Engineer: The target is a GNAT family acetyltransferase from Streptococcus: MSTSAKFGKCKSVKEDMARLPEGKAKVDKFYVGFWDSSNLVAVMDFVYAYPDEETVFIGLFMVDRIYQGKGIGSQIVTEALAYFAKNFRKARLAYVRGKPQSQYFWEKQGFKPIGSEVKQELYTVAIVEQSLRG

The starting nanobody is: EVQLVESGGGLVQPGGSLTLSCAASGSTISDYDMAWYRQAPGKKRELVAGITTDGSTKYMDSVKGRFTISRDNAKNSVYLQMNSLRAEDTAVYYCTAIDTSGLSKGPYYYWGQGTLVTVSS

Here is the predicted structure of the unmutated complex.
């Protein structure tokens, strides 16, 4: 099944993908939807220049259940990272430890632990990062 | 979207027992880790007990041996059996369904509206 991935917001969040914030903004948050025709395949949110000026932080990435396990998530991330590389040198994110699918997915994309973890009452999230070319 | 409705709260004397129920609709709970949290007035919401999709449980230390979480996927429900209740157990109790299927960011929580438990002599 072919998909048409594009940078645009899903129905609840749209607009900000095409522009970087002015140089004095510390945080700028974007939501994007990825579509196969009229079907929403995945959503991603991210924050430019967080925690530092060279980094984009991916806050959420979810692939619709019916599209999971088909390589679509990897394709989407590859395209997103290529887009981010235009203006950023690093991408950073967190995922839930103890979920091998998440660990495998992000490691396959070239993300590596930075040695930090965020411990919560039921879950620990790993923080991982990748160098971009930009 | 999963919707959660708690029931079974009420007024009980110290040493008494209550069973809280959490009925889910909109989705089957078999795909979610489930938990009970509580919040006393003026305090932060805190974990009471959790149960994973495969049945593993976790309890806060102050409730171990007194509280038991269970799930019944066929009835789409989660339960908290509370025994030997103490005044410090007074709180609003919230059921939550936790989606950990996202590839990044932390877990996503769906919350019920809560049920009040009052333990008073």
């Amino acid at each position: 099944m072919s998909t048409s991935a594009k940078f645009g917001k899903c129905k609840s969040v749209k607009e900000d993908m095409a522009r970087l914030p002015e140089g004095k903004a510390k945080v700028d948050k974007f939501y994007v939807g990825f579509w196969d025709s009229s079907n929403l395949v995945a959503v991603m949110d991210f924050v430019y220049a967080y925690p530092d000026e060279e980094t984009v932080f991916i806050g959420l990435f979810m692939v619709d259940r019916i599209y999971q396990g088909k390589g679509i998530g990897s394709q989407i991330v590859t395209e997103a990272l290529a887009y981010f590389a235009k203006n950023f040198r690093k991408a950073r994110l967190a995922y839930v430890r103890g979920k091998p699918q998440s660990q495998y997915f992000w490691e396959k994309q070239g993300f590596k632990p930075i040695g930090s973890e965020v411990k919560q009452e039921l879950y620990t999230v790993a923080i991982v990062e990748q160098s971009l070319r930009g | 979207e999963v919707q959660l409705v708690e029931s079974g709260g009420g007024l009980v004397q110290p040493g008494g027992s209550l069973t809280l129920s959490c009925a889910a609709s909109g989705s089957t709970i078999s795909d979610y880790d489930m938990a009970w949290y509580r919040q006393a007035p003026g305090k932060k919401r805190e974990l009471v007990a959790g149960i994973t999709t495969d049945g593993s449980t976790k309890y806060m230390d102050s409730v171990k041996g007194r509280f038991t979480i269970s799930r019944d996927n066929a009835k789409n429900s989660v339960y908290l059996q509370m025994n030997s209740l103490r005044a410090e157990d007074t709180a609003v109790y919230y059921c939550t369904a936790i989606d950990t299927s996202g590839l990044s960011k932390g877990p996503y929580y769906y919350w019920g509206q809560g049920t009040l438990v009052t333990v008073s002599s």

Where do they meet?

Analyst: The binder's CDR3 lies against target strand residues Leu60, Phe61 and Leu93 and the helix bearing Phe105 and Trp106. All three CDRs and the framework meet the target's Glu121 to Tyr123 loop. Numbering is sequential along each chain. No binder here has been made or tested; structures and binding effects are predictions.

Engineer: Binder Asp33 hydrogen-bonds to target Tyr123, while binder Ser104 bonds to the target's Phe61 backbone and touches its Leu93 and Trp106. How would D33L with S104V change the interaction?

Analyst: It would weaken it, by prediction. No reliable pose emerges. Both new side chains are nonpolar, so either lost hydrogen bond could be responsible.

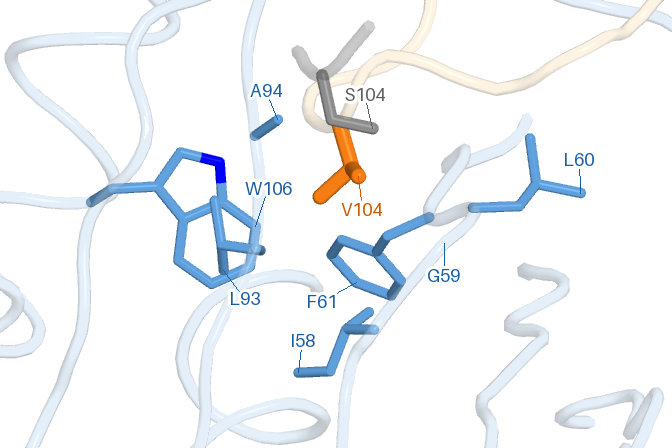
S104V near target Phe61, Leu93 and Trp106, with the old side chain gray, the new one orange and target residues blue. Throughout, dashed lines are the polar contacts of just the one model drawn; the text goes by what most predictions agree on, which may be fewer bonds.

Engineer: Binder Lys105 rests against target Leu60 and pairs backbones with target Ala94. Would K105P tighten or loosen the grip?

Analyst: Tighten it, in the model, and this variant becomes the parent. The pose shifts, and the proline nestles among target Leu60, Phe61, Leu93 and Trp106, pairing backbones with target Tyr95. A compact, nonpolar ring probably suits this hydrophobic patch better than a long, charged chain.

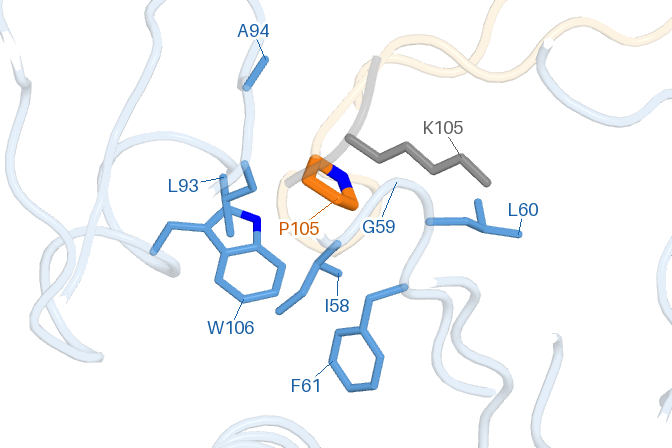
K105P among target Leu60, Phe61, Leu93 and Trp106, with the old binder overlaid on the new pose.

Engineer: Binder Ser104 now pairs backbones with target Phe61, and binder Tyr108 leans on target Leu60. Does S104K with Y108T improve binding, or is it a liability?

Analyst: It's a large predicted liability, leaving the binder's placement uncertain. Lysine may crowd the site, or threonine may lack the ring's reach.

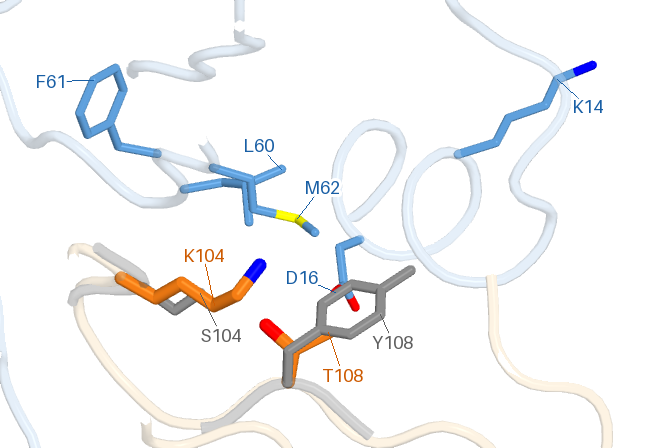
S104K and Y108T near target Leu60, Phe61 and Met62.

Engineer: Binder Thr100 and Pro107 both contact target Val96 and Tyr123, and the threonine also meets target Lys99. How would T100Q with P107M change the interaction?

Analyst: It would be expected to weaken it greatly. No dependable pose results. Longer, more flexible side chains may fit this surface poorly.

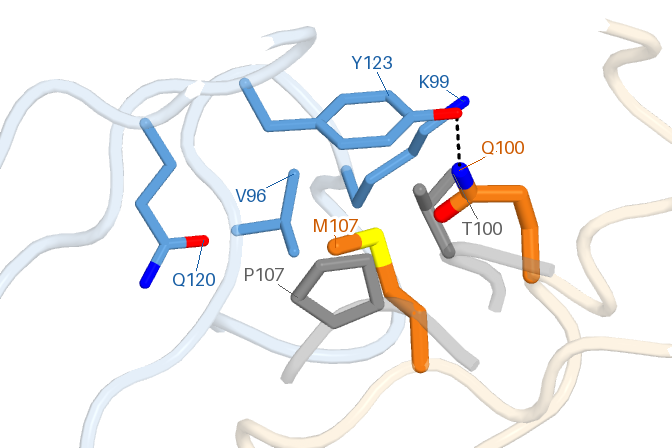
T100Q and P107M near target Val96, Lys99 and Tyr123.

Engineer: Binder Asp33 and Ile98 both touch target Tyr123, and the aspartate now forms a salt bridge with target Lys99. Would D33M with I98G tighten or loosen the grip?

Analyst: Loosen it sharply, the prediction says, with no settled pose. Losing either the carboxylate or the isoleucine's bulk could undermine the hold on that tyrosine.

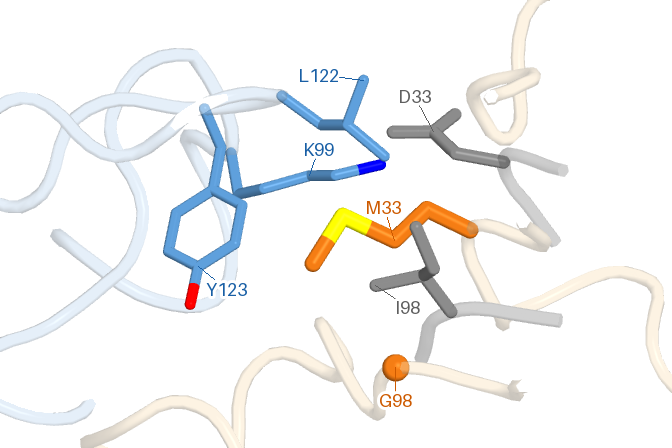
D33M and I98G near target Lys99, Leu122 and Tyr123.

Engineer: Binder Asp99 has no lasting target contact, and binder Ser101 only grazes target Ser102. Does D99N with S101Q improve binding, or is it a liability?

Analyst: It greatly improves predicted binding, giving a new parent. The asparagine just brushes target Leu60 and Met62, and the glutamine grazes target Lys99. The backbones of binder Leu47 and Leu103 gain hydrogen bonds, while binder Asp33 loses its salt bridge. Such faint direct contacts don't explain the gain; removing a negative charge may help CDR3 settle.

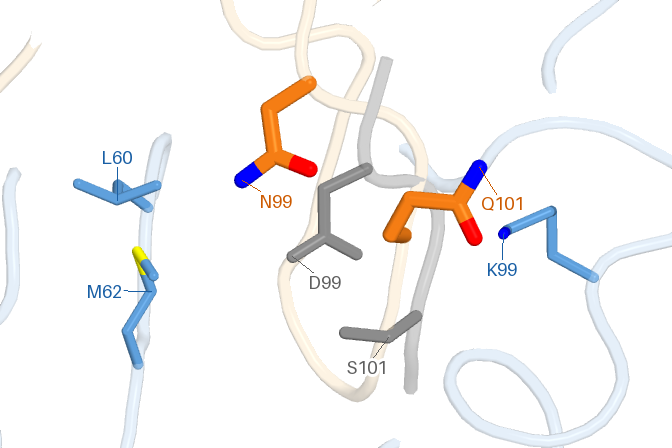
D99N and S101Q near target Leu60, Met62 and Lys99.

Engineer: Binder Pro105 now covers target Ile58 through Phe61, Leu93 and Trp106, and binder Gly106 pairs backbones with target Ala94. How would P105R with G106A change the interaction?

Analyst: It would weaken it greatly, as modelled. In a shifted pose, arginine forms a salt bridge with target Asp16 and takes over the glycine's bond, but loses most of proline's packing. Alanine skims target Arg19 and Gly59. The lost packing plausibly outweighs the new charge pair, though either edit could contribute.

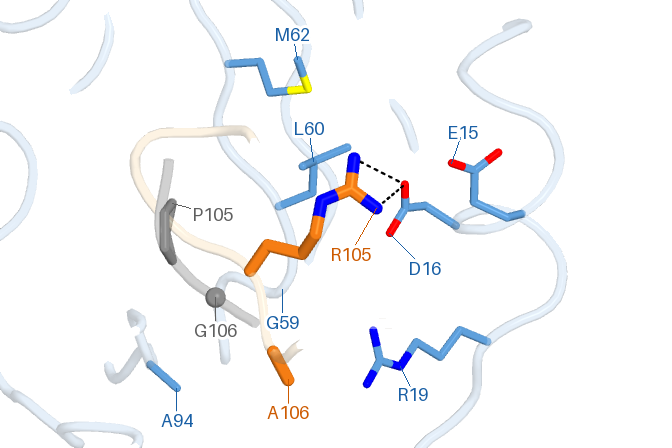
P105R and G106A near target Asp16, Leu60 and Ala94.

Engineer: Binder Gly102 lightly touches target Gln101 and Ser102, and binder Gly106 has its bond to target Ala94. Would G102A with G106R tighten or loosen the grip?

Analyst: Loosen it, by prediction. The pose moves, and alanine engages both target neighbors more closely. Arginine bonds to the target's Gly59 backbone and Asp45 side chain, but approaches its positive Lys29. Repulsion or loop displacement may outweigh those gains.

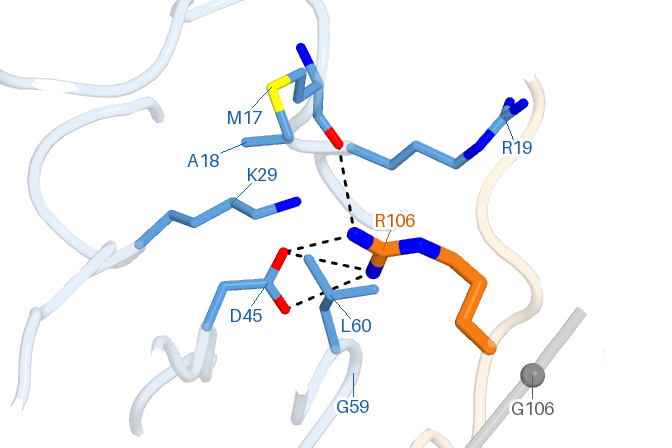
G106R near target Lys29, Asp45 and Gly59.

Engineer: Binder Tyr108 hydrogen-bonds to target Asp45 and lies across target Gly59 and Leu60. Does Y108S improve binding, or is it a liability?

Analyst: It's a major computed liability. Serine scarcely reaches target Asp16 and Leu60. It keeps a hydroxyl, but the ring is apparently needed to cover the strand and carry that hydroxyl to target Asp45.

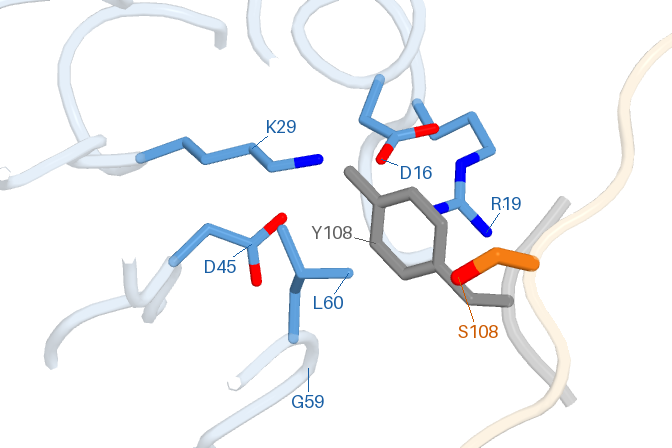
Y108S near target Asp16, Asp45, Gly59 and Leu60.

Engineer: Binder Gln101 only grazes target Lys99. How would reverting it with Q101S change the interaction?

Analyst: It likely wouldn't change it, by prediction, so the parent keeps glutamine. Serine finds no steady partner. This suggests that D99N supplies most of the earlier pair's benefit.

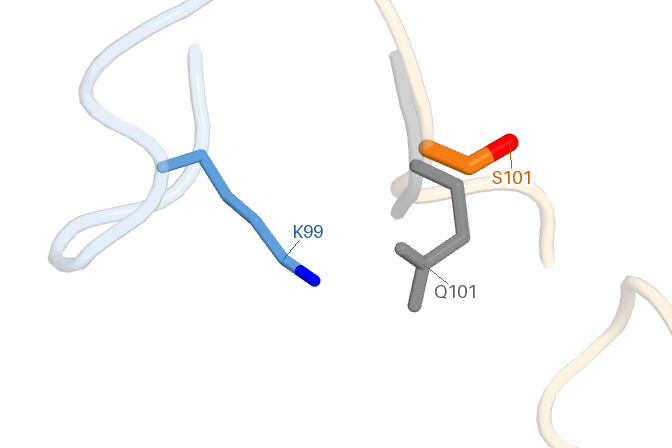
Q101S near target Lys99.

Engineer: Binder Asp33 still hydrogen-bonds to target Tyr123. Would D33Q tighten or loosen the grip?

Analyst: Loosen it severely, in a prediction that yields no trustworthy pose. Glutamine can also form hydrogen bonds, so aspartate's charge or shorter length probably matters.

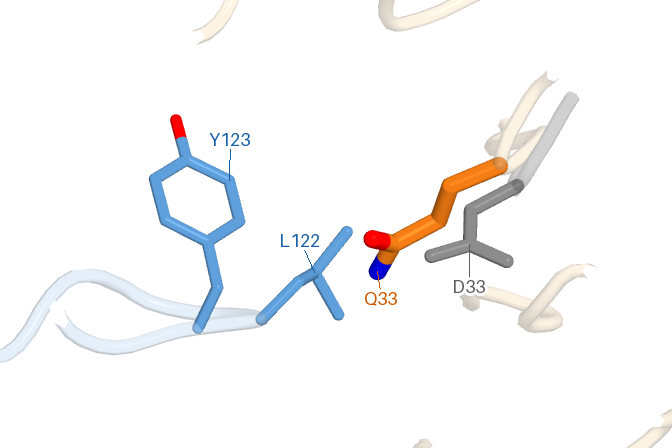
D33Q near target Leu122 and Tyr123.

Engineer: Binder Leu103 sits against target Phe105, its backbone bonding to target Ser102 and Trp106. Binder Tyr110 brushes target Leu60. Does L103W with Y110L improve binding, or is it a liability?

Analyst: It's a large liability in the model. Tryptophan reaches further, to target Phe61, Val63, Gln68 and Gln101, but the pose shifts and the new leucine has no stable contact. The bulky ring may displace CDR3, or the lost tyrosine may support it; the contacts don't settle which.

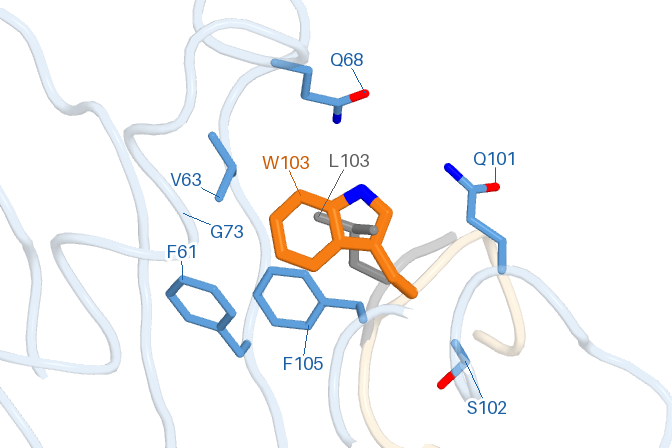
L103W among target Phe61, Val63, Gln68 and Phe105.

Engineer: With binder Gln101 grazing target Lys99 and binder Pro105 on the hydrophobic patch, how would Q101S with P105R change the interaction?

Analyst: It would greatly weaken the predicted interaction. Serine skims target Gln101. In the altered pose, arginine pairs backbones with target Gly59 and Ala94, but gives up most of the patch and nears the target's positive Arg19. Since Q101S alone is neutral, P105R is the likely cause.

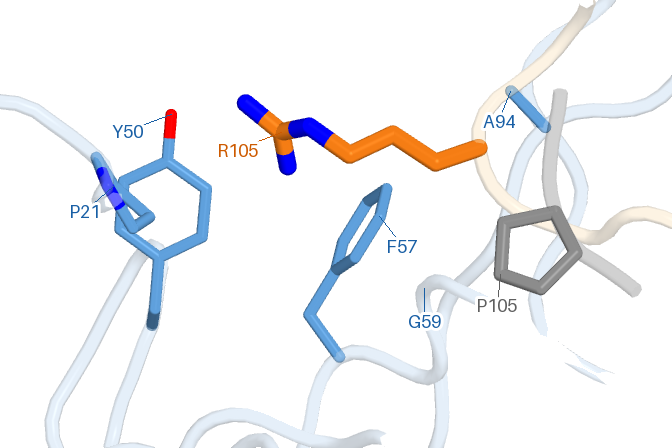
P105R near target Phe57, Gly59 and Ala94, with the old binder overlaid on the new pose.

Engineer: Binder Thr100 contacts target Val96 and Tyr123, and binder Gly106 bonds to target Ala94. Would T100Q with G106E tighten or loosen the grip?

Analyst: Loosen it greatly, as computed. Glutamine keeps its neighbors and adds a hydrogen bond to target Tyr123. Glutamate pairs backbones with target Gly59, close to the target's negative Asp45, and binder Pro105 loses packing. Repulsion and an unseated proline are plausible causes, though neither edit is isolated.

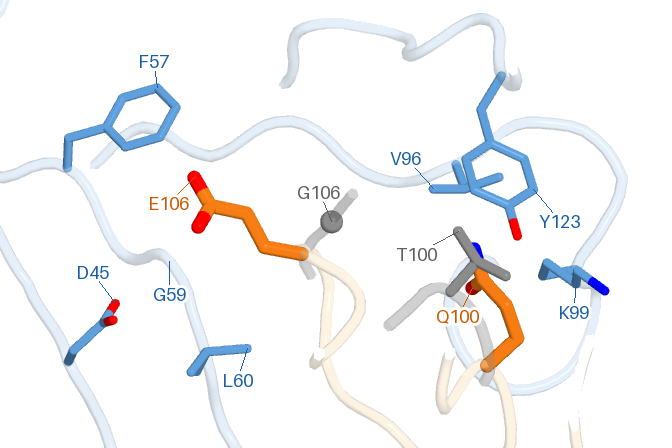
T100Q and G106E near target Asp45, Gly59, Val96 and Tyr123.

Engineer: Binder Pro107 rests on target Val96 and Tyr123. Does P107F improve binding, or is it a liability?

Analyst: It's a severe predicted liability, with no convincing pose. Phenylalanine may be too large, and it removes proline's restraint on the loop.

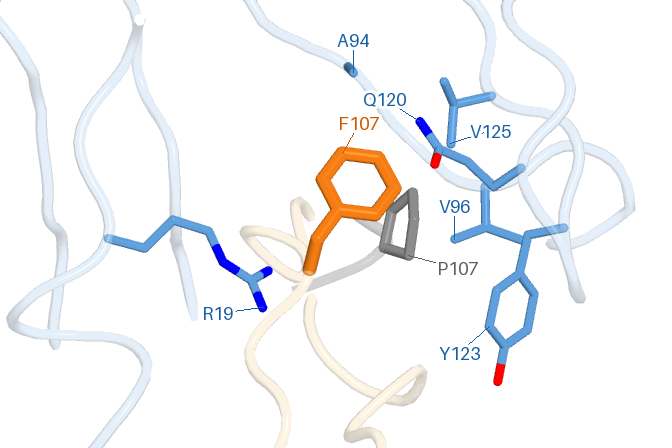
P107F near target Val96, Tyr123 and Val125.

Engineer: Which design comes out best overall?

Analyst: The variant carrying D99N, S101Q and K105P. It is predicted to bind far better than the start, with moderate confidence in its interface: EVQLVESGGGLVQPGGSLTLSCAASGSTISDYDMAWYRQAPGKKRELVAGITTDGSTKYMDSVKGRFTISRDNAKNSVYLQMNSLRAEDTAVYYCTAINTQGLSPGPYYYWGQGTLVTVSS

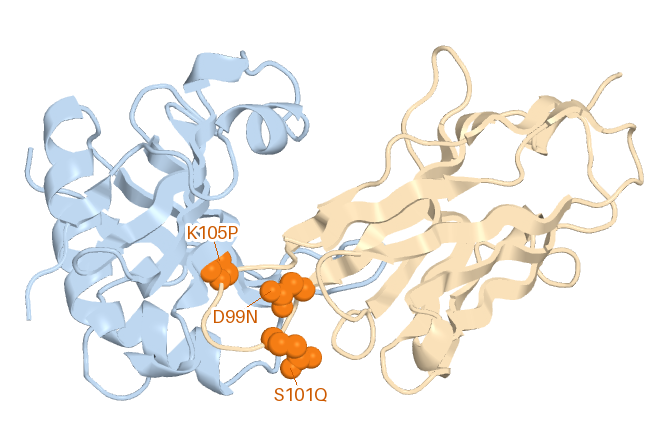
The final complex, with the target pale blue, the binder pale orange, and D99N, S101Q and K105P as orange spheres.

Engineer: What does this target want from a binder?

Analyst: The predictions favor compact, nonpolar rings in CDR3: binder Pro105 on the patch around target Phe61, Leu93 and Trp106, and binder Pro107 against target Val96 and Tyr123. They also favor binder Tyr108 reaching target Asp45, binder Asp33 bonding to target Tyr123, and probably neutral asparagine at binder position 99. Binder position 101 accepts serine or glutamine. Binder Tyr37, Leu47 and Lys58 hold target Glu121, though no variant probes them.

Paired edits suggest, less firmly, keeping the binder's small Ser104 and Gly106 and its packing residues Ile98, Thr100 and Leu103. The predictions argue against long charged or bulky substitutions across binder positions 103 to 107, where a new salt bridge or broader contact can still accompany weaker modelled binding.